# Building a helical binder around an exposed leucine

A leucine just one residue in from the N-terminus lay at the heart of this binding site, on an ASCH domain-containing protein from Bacteroidota. In the starting model, an 83-residue minibinder held it between its third and fifth helices, with target lysines and arginines nearby. Every structure and binding effect described here was predicted by computer, not measured.

Target sequence: MLFKEIHLKSIKSGEITLAFRKWHKASVKIGSLVHTTVGLIKIDDIQVVNEIDITDQDAVMAGYHETLQLLKSFGPNNRGNIYKITVSYHSADPRIKLREQTELSEDQFNELKNKVDKLDRLSKQGFWTNKILLAIKENPNLHAIGIAKLTGFEKEWLKLNIRKLKNLGLTISQPVGYEISPLGNEYLNRHGL

Starting binder: DVIDELQRRFDRGDEEPDDSFYSAFGLDGLFQLIEEVHEAFRFGEISRSRYRRYLRSLRRYYRKNYSSDEDLRSFLRQMADYV

Computed backbone of the complex, before any changes:
Amino acid sequence: MLFKEIHLKSIKSGEITLAFRKWHKASVKIGSLVHTTVGLIKIDDIQVVNEIDITDQDAVMAGYHETLQLLKSFGPNNRGNIYKITVSYHSADPRIKLREQTELSEDQFNELKNKVDKLDRLSKQGFWTNKILLAIKENPNLHAIGIAKLTGFEKEWLKLNIRKLKNLGLTISQPVGYEISPLGNEYLNRHGL
Amino acid sequence: DVIDELQRRFDRGDEEPDDSFYSAFGLDGLFQLIEEVHEAFRFGEISRSRYRRYLRSLRRYYRKNYSSDEDLRSFLRQMADYV
Repeated sequence: MLFKEIHLKSIKSGEITLAFRKWHKASVKIGSLVHTTVGLIKIDDIQVVNEIDITDQDAVMAGYHETLQLLKSFGPNNRGNIYKITVSYHSADPRIKLREQTELSEDQFNELKNKVDKLDRLSKQGFWTNKILLAIKENPNLHAIGIAKLTGFEKEWLKLNIRKLKNLGLTISQPVGYEISPLGNEYLNRHGL
Repeated sequence: DVIDELQRRFDRGDEEPDDSFYSAFGLDGLFQLIEEVHEAFRFGEISRSRYRRYLRSLRRYYRKNYSSDEDLRSFLRQMADYV
């Protein structure tokens, strides 16, 4: 489920509490946490409704001026059910907080180092984590094929294992390629890299 | 369904849908179309190669016809976090 930036800001402030989608099947369920640019949005409720049941107040709570504007947002020939989705701001994204940590205690650094060292130990490729992190740091927004050429790793293996580094907060996925996070840069700096 | 219509247009003509196809959606309808393409990929209903092809076509049309890039960049960031 994707949201426009203006709707995300209004969900975070509490001005928007609804979203409407015309789908063949629901892409989220009650209790889902949706990762967005402003944080985690919780899906509090999902109801199938008829077009006639949508009020102007519902449209306003979904970030539209009126029902006509909301209905136009579905586009032409969109078949499926209309879902009335209740949304709320849950929290900041904990992955953003993790990625932005630059002042690690010795215990926090050792915990992170142990997790990264485990990735190297479980790999048949040998020590790969620092090699990939350096390649990403030195080549921001370089796509996986480019990183594969620089590092000598197979592309599909590389993409899978960069995701593991992302889950530790060390990298950030971009529309094209990857970037080193503030945490990833701090991790490399403590290794003299 | 809109995803089936995209598949028919790309498969039959070896060409992208024309601007008249996309212009019927308007700005908000295009964002819903981008979301539907992303969801079809998440559910395994379309291949990664078709997903990239459809997104490239949608992004090219959007950038040709609309001046604001903020909402498109926000969608692309949200989509990149999945992939």

Each mutant was made from the best design so far, and all substitutions were in the binder.

## The end of helix 3

The first mutant combined Arg42Phe, Phe43Lys, Glu45Gln and Glu70Lys. Phe43 had rested against target Lys25 and Ser27, Glu45 had formed a salt bridge with that lysine, and the other two had only grazed the target. Predicted binding was about the same, so the starting design stayed.

Lys43 covered the same residues and hydrogen-bonded to the backbone of target Lys25, while Gln45 lost the salt bridge. This edge seemed tolerant, perhaps because lysine's long hydrocarbon stem can replace some of a ring's packing.

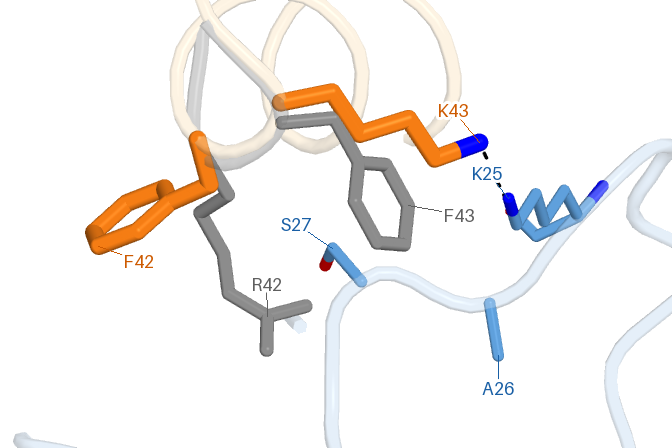
Phe43Lys and Arg42Phe near target Lys25 and Ser27, with the old binder laid onto the new pose, old side chains gray, new ones orange and target residues blue. These views use one predicted model apiece and draw its polar contacts as dashes; the text follows the consensus of the predictions, so the two can differ.

## The helices flanking the target's N-terminus

Next came Phe25Tyr, Arg77Asn, Gln78Pro and Ala80Phe. In helix 5, Gln78 had touched target Leu2 and hydrogen-bonded to the backbone of target Phe3. Phe25 and Ala80 had met target Pro76 and Gln174, respectively, while Arg77 was peripheral. This was a far poorer predicted binder, with no reliable placement on the target. Proline was a plausible culprit, since it disrupts helices and cannot supply glutamine's hydrogen bond.

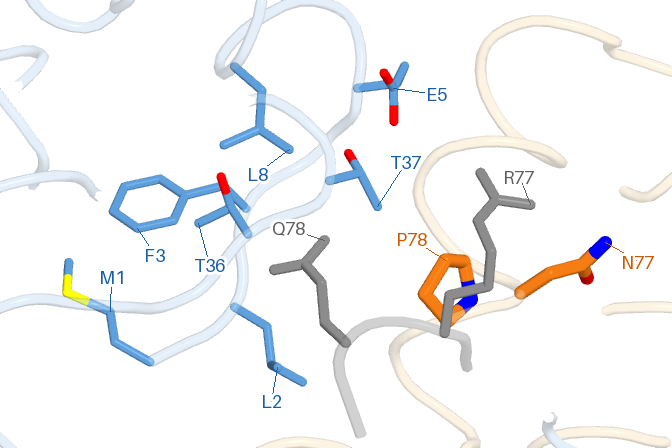
Gln78Pro and Arg77Asn laid onto the earlier pose, near target Leu2, Phe3 and Thr37.

The third mutant carried Phe25Tyr, Glu35Arg, Glu70Asp and Asp81Arg. From helix 3, Glu35 had paired with target Arg21 and hydrogen-bonded to the target's Trp23 and Leu2 backbone. Asp81 had paired with target Arg95. The set was expected to hurt greatly, and no dependable complex emerged. Both salt bridges would have become arginine facing arginine, which suggested repulsion.

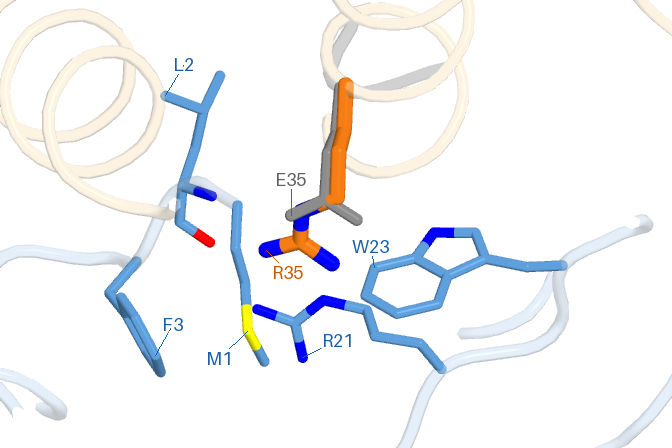
Glu35Arg overlaid on the earlier pose beside target Leu2, Arg21 and Trp23.

Gly29Arg, Glu39Asp, Asp71Phe and Asp81Ala followed. Gly29 had skimmed the surface, Glu39 and Asp71 had hydrogen-bonded to the target backbone at Met1 and Glu5, respectively, and Asp81 had its salt bridge. The mutant was predicted to bind much more weakly, and its position was uncertain. Shortening one acid and removing two others may have cost too many polar contacts at once.

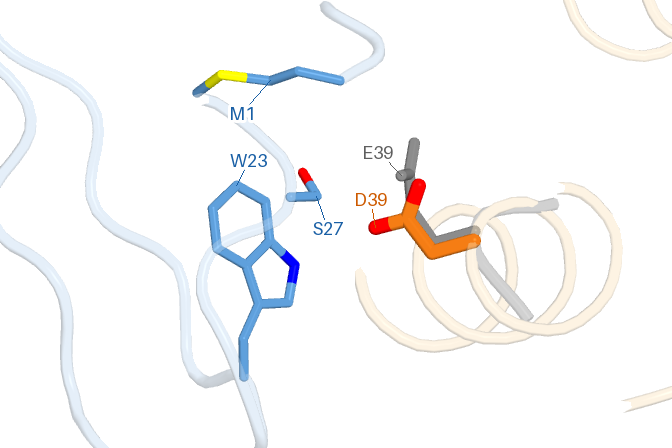
Glu39Asp placed on the earlier pose with target Met1, Trp23 and Ser27.

Another mutant joined Phe25Leu, Gln32Tyr, Glu35Trp and Ser74Tyr. A turn away from Glu35 and its polar network, Gln32 had touched target Phe74 and bonded to the backbone of target Lys22. Ser74 had bonded to target Glu5. By the score, the result was far inferior, with no convincing pose. Large rings probably fitted badly where smaller polar groups had made hydrogen bonds.

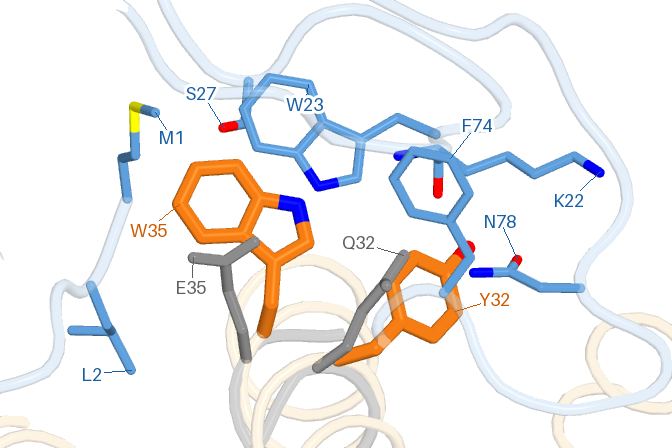
Glu35Trp and Gln32Tyr laid onto the earlier pose among target Leu2, Lys22, Trp23 and Phe74.

The sixth mutant paired Glu35Arg, at the partner of target Arg21, with Leu76Ile, where leucine had leaned on target Pro175. It was expected to be a much weaker binder and could not be placed reliably. Leucine to isoleucine is a modest change, so the charge reversal was the likelier cause, though it was not tested alone.

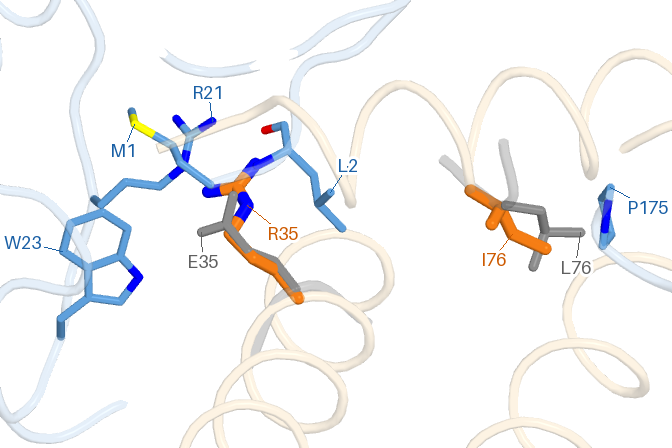
Glu35Arg and Leu76Ile overlaid on the earlier pose, with target Leu2, Arg21 and Pro175.

Gln32Tyr then appeared with Glu36Asp, His38Glu and Glu70Ser. Gln32 had engaged target Lys22 and Phe74, His38 had lain against target Leu2, and both glutamates had made only glancing contact. These substitutions were expected to hurt badly. Without a trustworthy pose the cause stayed open, but bulk at position 32 or a charge beside the target's greasy leucine could have contributed.

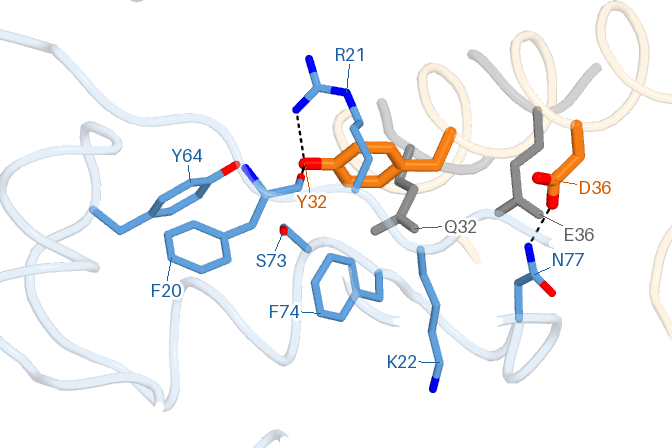
Gln32Tyr and Glu36Asp near target Arg21, Lys22, Phe74 and Asn77.

The next set was Glu36Leu, Arg42Asp, Arg53Glu and Asp71Ser. Only Asp71 had been firmly engaged, lying against target Lys4 and bonding to the backbone of target Glu5. The mutant was a far poorer predicted binder and had no well-defined pose. As with the earlier phenylalanine at position 71, losing the carboxylate was a reasonable suspect, because acids suit the exposed backbone NH groups where a target helix begins.

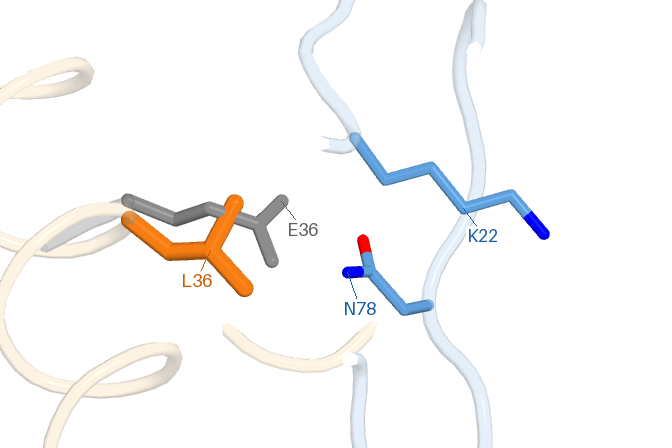
Glu36Leu beside target Lys22 and Asn78.

## The pocket around target Leu2 and Lys4

Asp28Asn, Phe31Tyr, Ile34Met and Phe75Tyr came together. Asp28 had formed a salt bridge with target Lys4, Phe31 had pressed on that lysine, and Phe75 had spanned target Leu2, Phe3 and Lys4. Ile34 had made no lasting contact. This mutant was predicted to bind more tightly and became the best design so far.

Both tyrosines preserved the ring contacts, Met34 just reached target Leu2, and Asn28 gave up the salt bridge. Elsewhere, binder His38 gained a bond to the backbone of target Met1, while Glu35 lost its bond to target Trp23. A closer fit around the N-terminus may have outweighed the losses, but no single substitution could be credited.

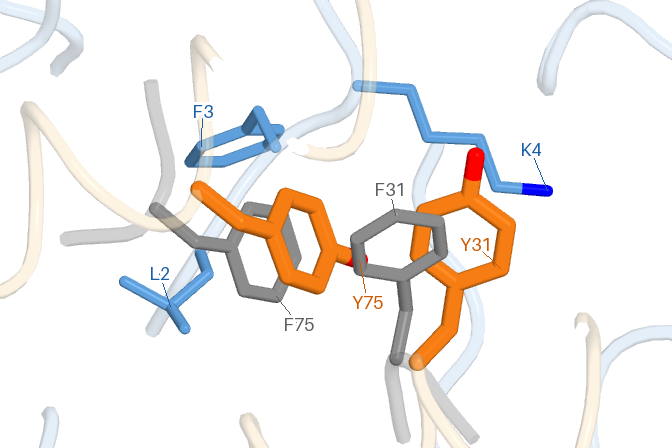
Phe75Tyr and Phe31Tyr with target Leu2, Phe3 and Lys4.

On that background, Tyr31Glu and Met34His replaced the ring against target Lys4 and the light contact with target Leu2. The pair was expected to hurt severely, and the binder found no reliable position. Glutamate might have attracted the lysine, but the result suggested that nonpolar packing mattered more here, whether against the target or within the binder.

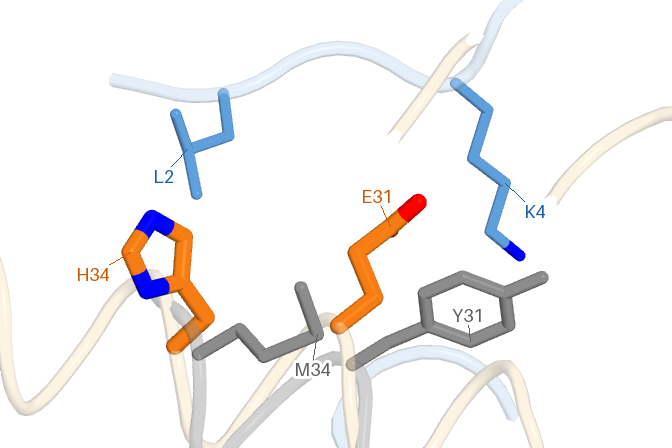
Tyr31Glu and Met34His laid onto the earlier pose next to target Leu2 and Lys4.

The following mutant contained Gln32Ile, Leu55Tyr, Arg59Thr and Gln78Trp. Gln32 by then only brushed target Phe74, Leu55 and Arg59 in helix 4 lay against target Pro175, and Gln78 still held target Leu2 and Phe3. It proved far inferior by the score, with an unresolved pose. Tryptophan, like proline before it, may have broken the bond from position 78 to the target backbone.

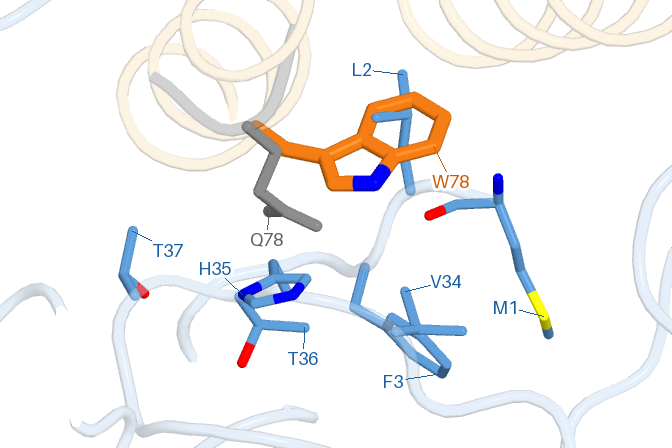
Gln78Trp overlaid on the earlier pose near target Leu2, Phe3, His35 and Thr37.

## The rims at target Ser27 and Pro175

Glu39Met and Arg59His altered separate sides of the site. Glu39 had hydrogen-bonded to target Met1 and Ser27 and touched target Trp23, while Arg59 had rested on target Pro175. The mutant was a better predicted binder, and both substitutions were carried forward.

Met39 lay against target Ser27, and His59 reached both Pro175 and Val176 of the target. Binder Tyr75 also gained a hydrogen bond to the backbone of target Leu2. These gains may have offset the hydrogen bonds lost at binder positions 38 and 39.

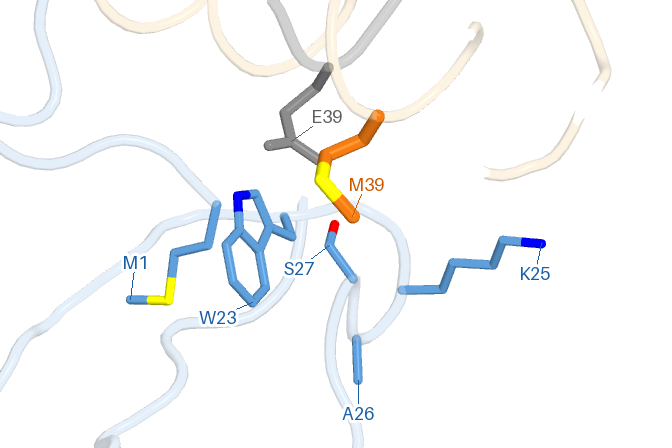
Glu39Met among target Met1, Trp23, Lys25 and Ser27.

Gln32Tyr, Met34Ile, Met39Glu and Ala80Leu were tried next. Gln32 had bonded to the backbone of target Phe74, the methionines had met target Leu2 and Ser27, and Ala80 had sat against target Gln174 and Pro175. Much weaker binding was predicted, without a dependable pose. Ile34 and Glu39 had both been accommodated in the starting design, so suspicion fell more on added bulk at positions 32 and 80.

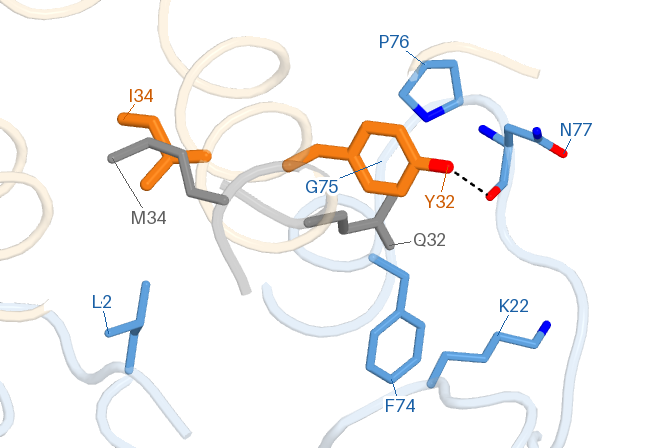
Gln32Tyr and Met34Ile with target Leu2, Lys22, Phe74 and Asn77.

## Helices 4 and 5

The next mutant brought Ser49Asp, Arg52Ser, Arg77Leu and Val83Leu. Arg52 had held its positive charge close to target Lys159 and Arg163, whereas the other three had made little or no contact. It was expected to be a stronger binder and took over as the best design so far.

Asp49 formed a salt bridge with target Lys159, although it also approached the like-charged target Glu156. Ser52 stood clear, and the leucines made only light contact. Far away, binder Asp4 paired with target Arg79. Better charge matching was a likely explanation, though the substitutions were not separated.

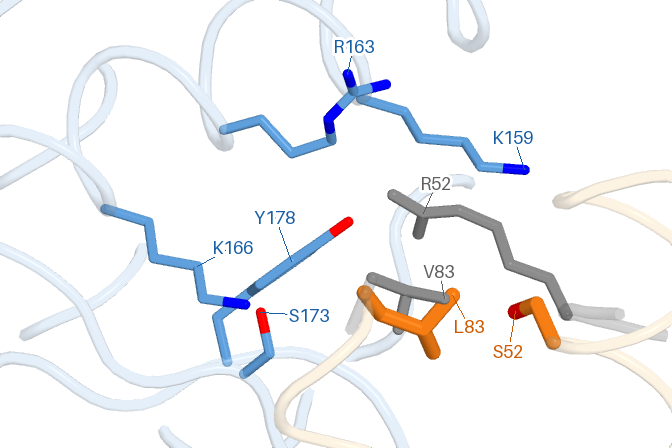
Val83Leu and Arg52Ser near target Lys159, Arg163, Lys166 and Ser173.

Glu35Val, Glu70Gln, Tyr75Arg and Leu77Ala were then combined. Glu35 had retained its salt bridge to target Arg21, and both it and Tyr75 had gripped target Leu2, while the other two were peripheral. This mutant was predicted to bind far more weakly, could not be placed with confidence and was set aside. Valine could not supply the acid's bonds, and arginine probably brought an unwelcome positive charge toward target Lys4.

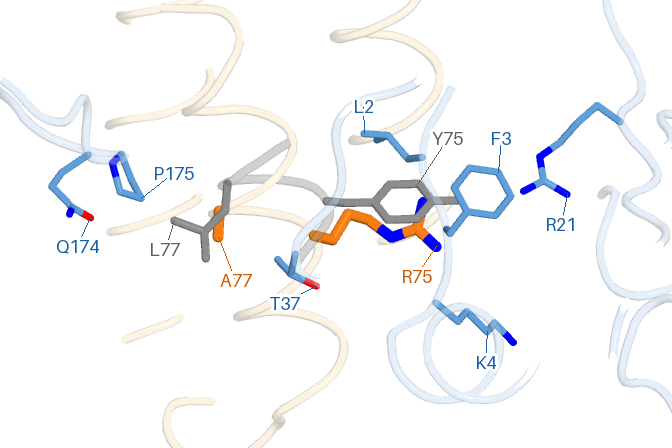
Tyr75Arg and Leu77Ala laid onto the earlier pose, with target Leu2, Phe3, Lys4 and Pro175.

## The whole interface

The best design overall came from the fourteenth mutant and was a far better predicted binder than the start. It carried Asp28Asn, Phe31Tyr, Ile34Met, Glu39Met, Ser49Asp, Arg52Ser, Arg59His, Phe75Tyr, Arg77Leu and Val83Leu, and its interface was modelled with confidence.

Final binder: DVIDELQRRFDRGDEEPDDSFYSAFGLNGLYQLMEEVHMAFRFGEISRDRYSRYLRSLHRYYRKNYSSDEDLRSYLLQMADYL

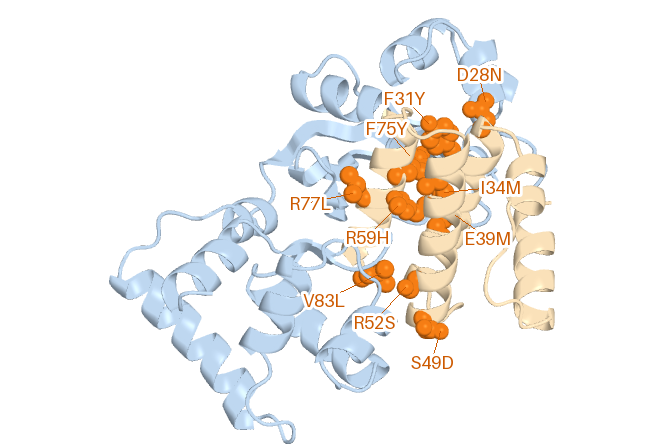
The final complex, with the target pale blue, the binder pale orange and side chains that differ from the start as orange spheres.

The predictions favored a binder that gripped both the side chains and the backbone of the target's N-terminus. That meant aromatic rings at binder positions 31 and 75, Glu35 facing target Arg21, and Asp71 and Gln78 bonding to the target backbone. Binder Gln32, His38 and the Asp81 salt bridge also persisted through every improvement. At the rims, the favored combinations included Met39 and His59 for packing, and a less positive helix 4 opposite target Lys159.

The predictions disfavored mutants that replaced Glu35, Asp71, Gln78 or Asp81, charged the aromatic positions, or put bulky hydrophobic groups at 32 or 80. Because substitutions always came in groups, these remained inferences, with the strongest case for keeping Glu35.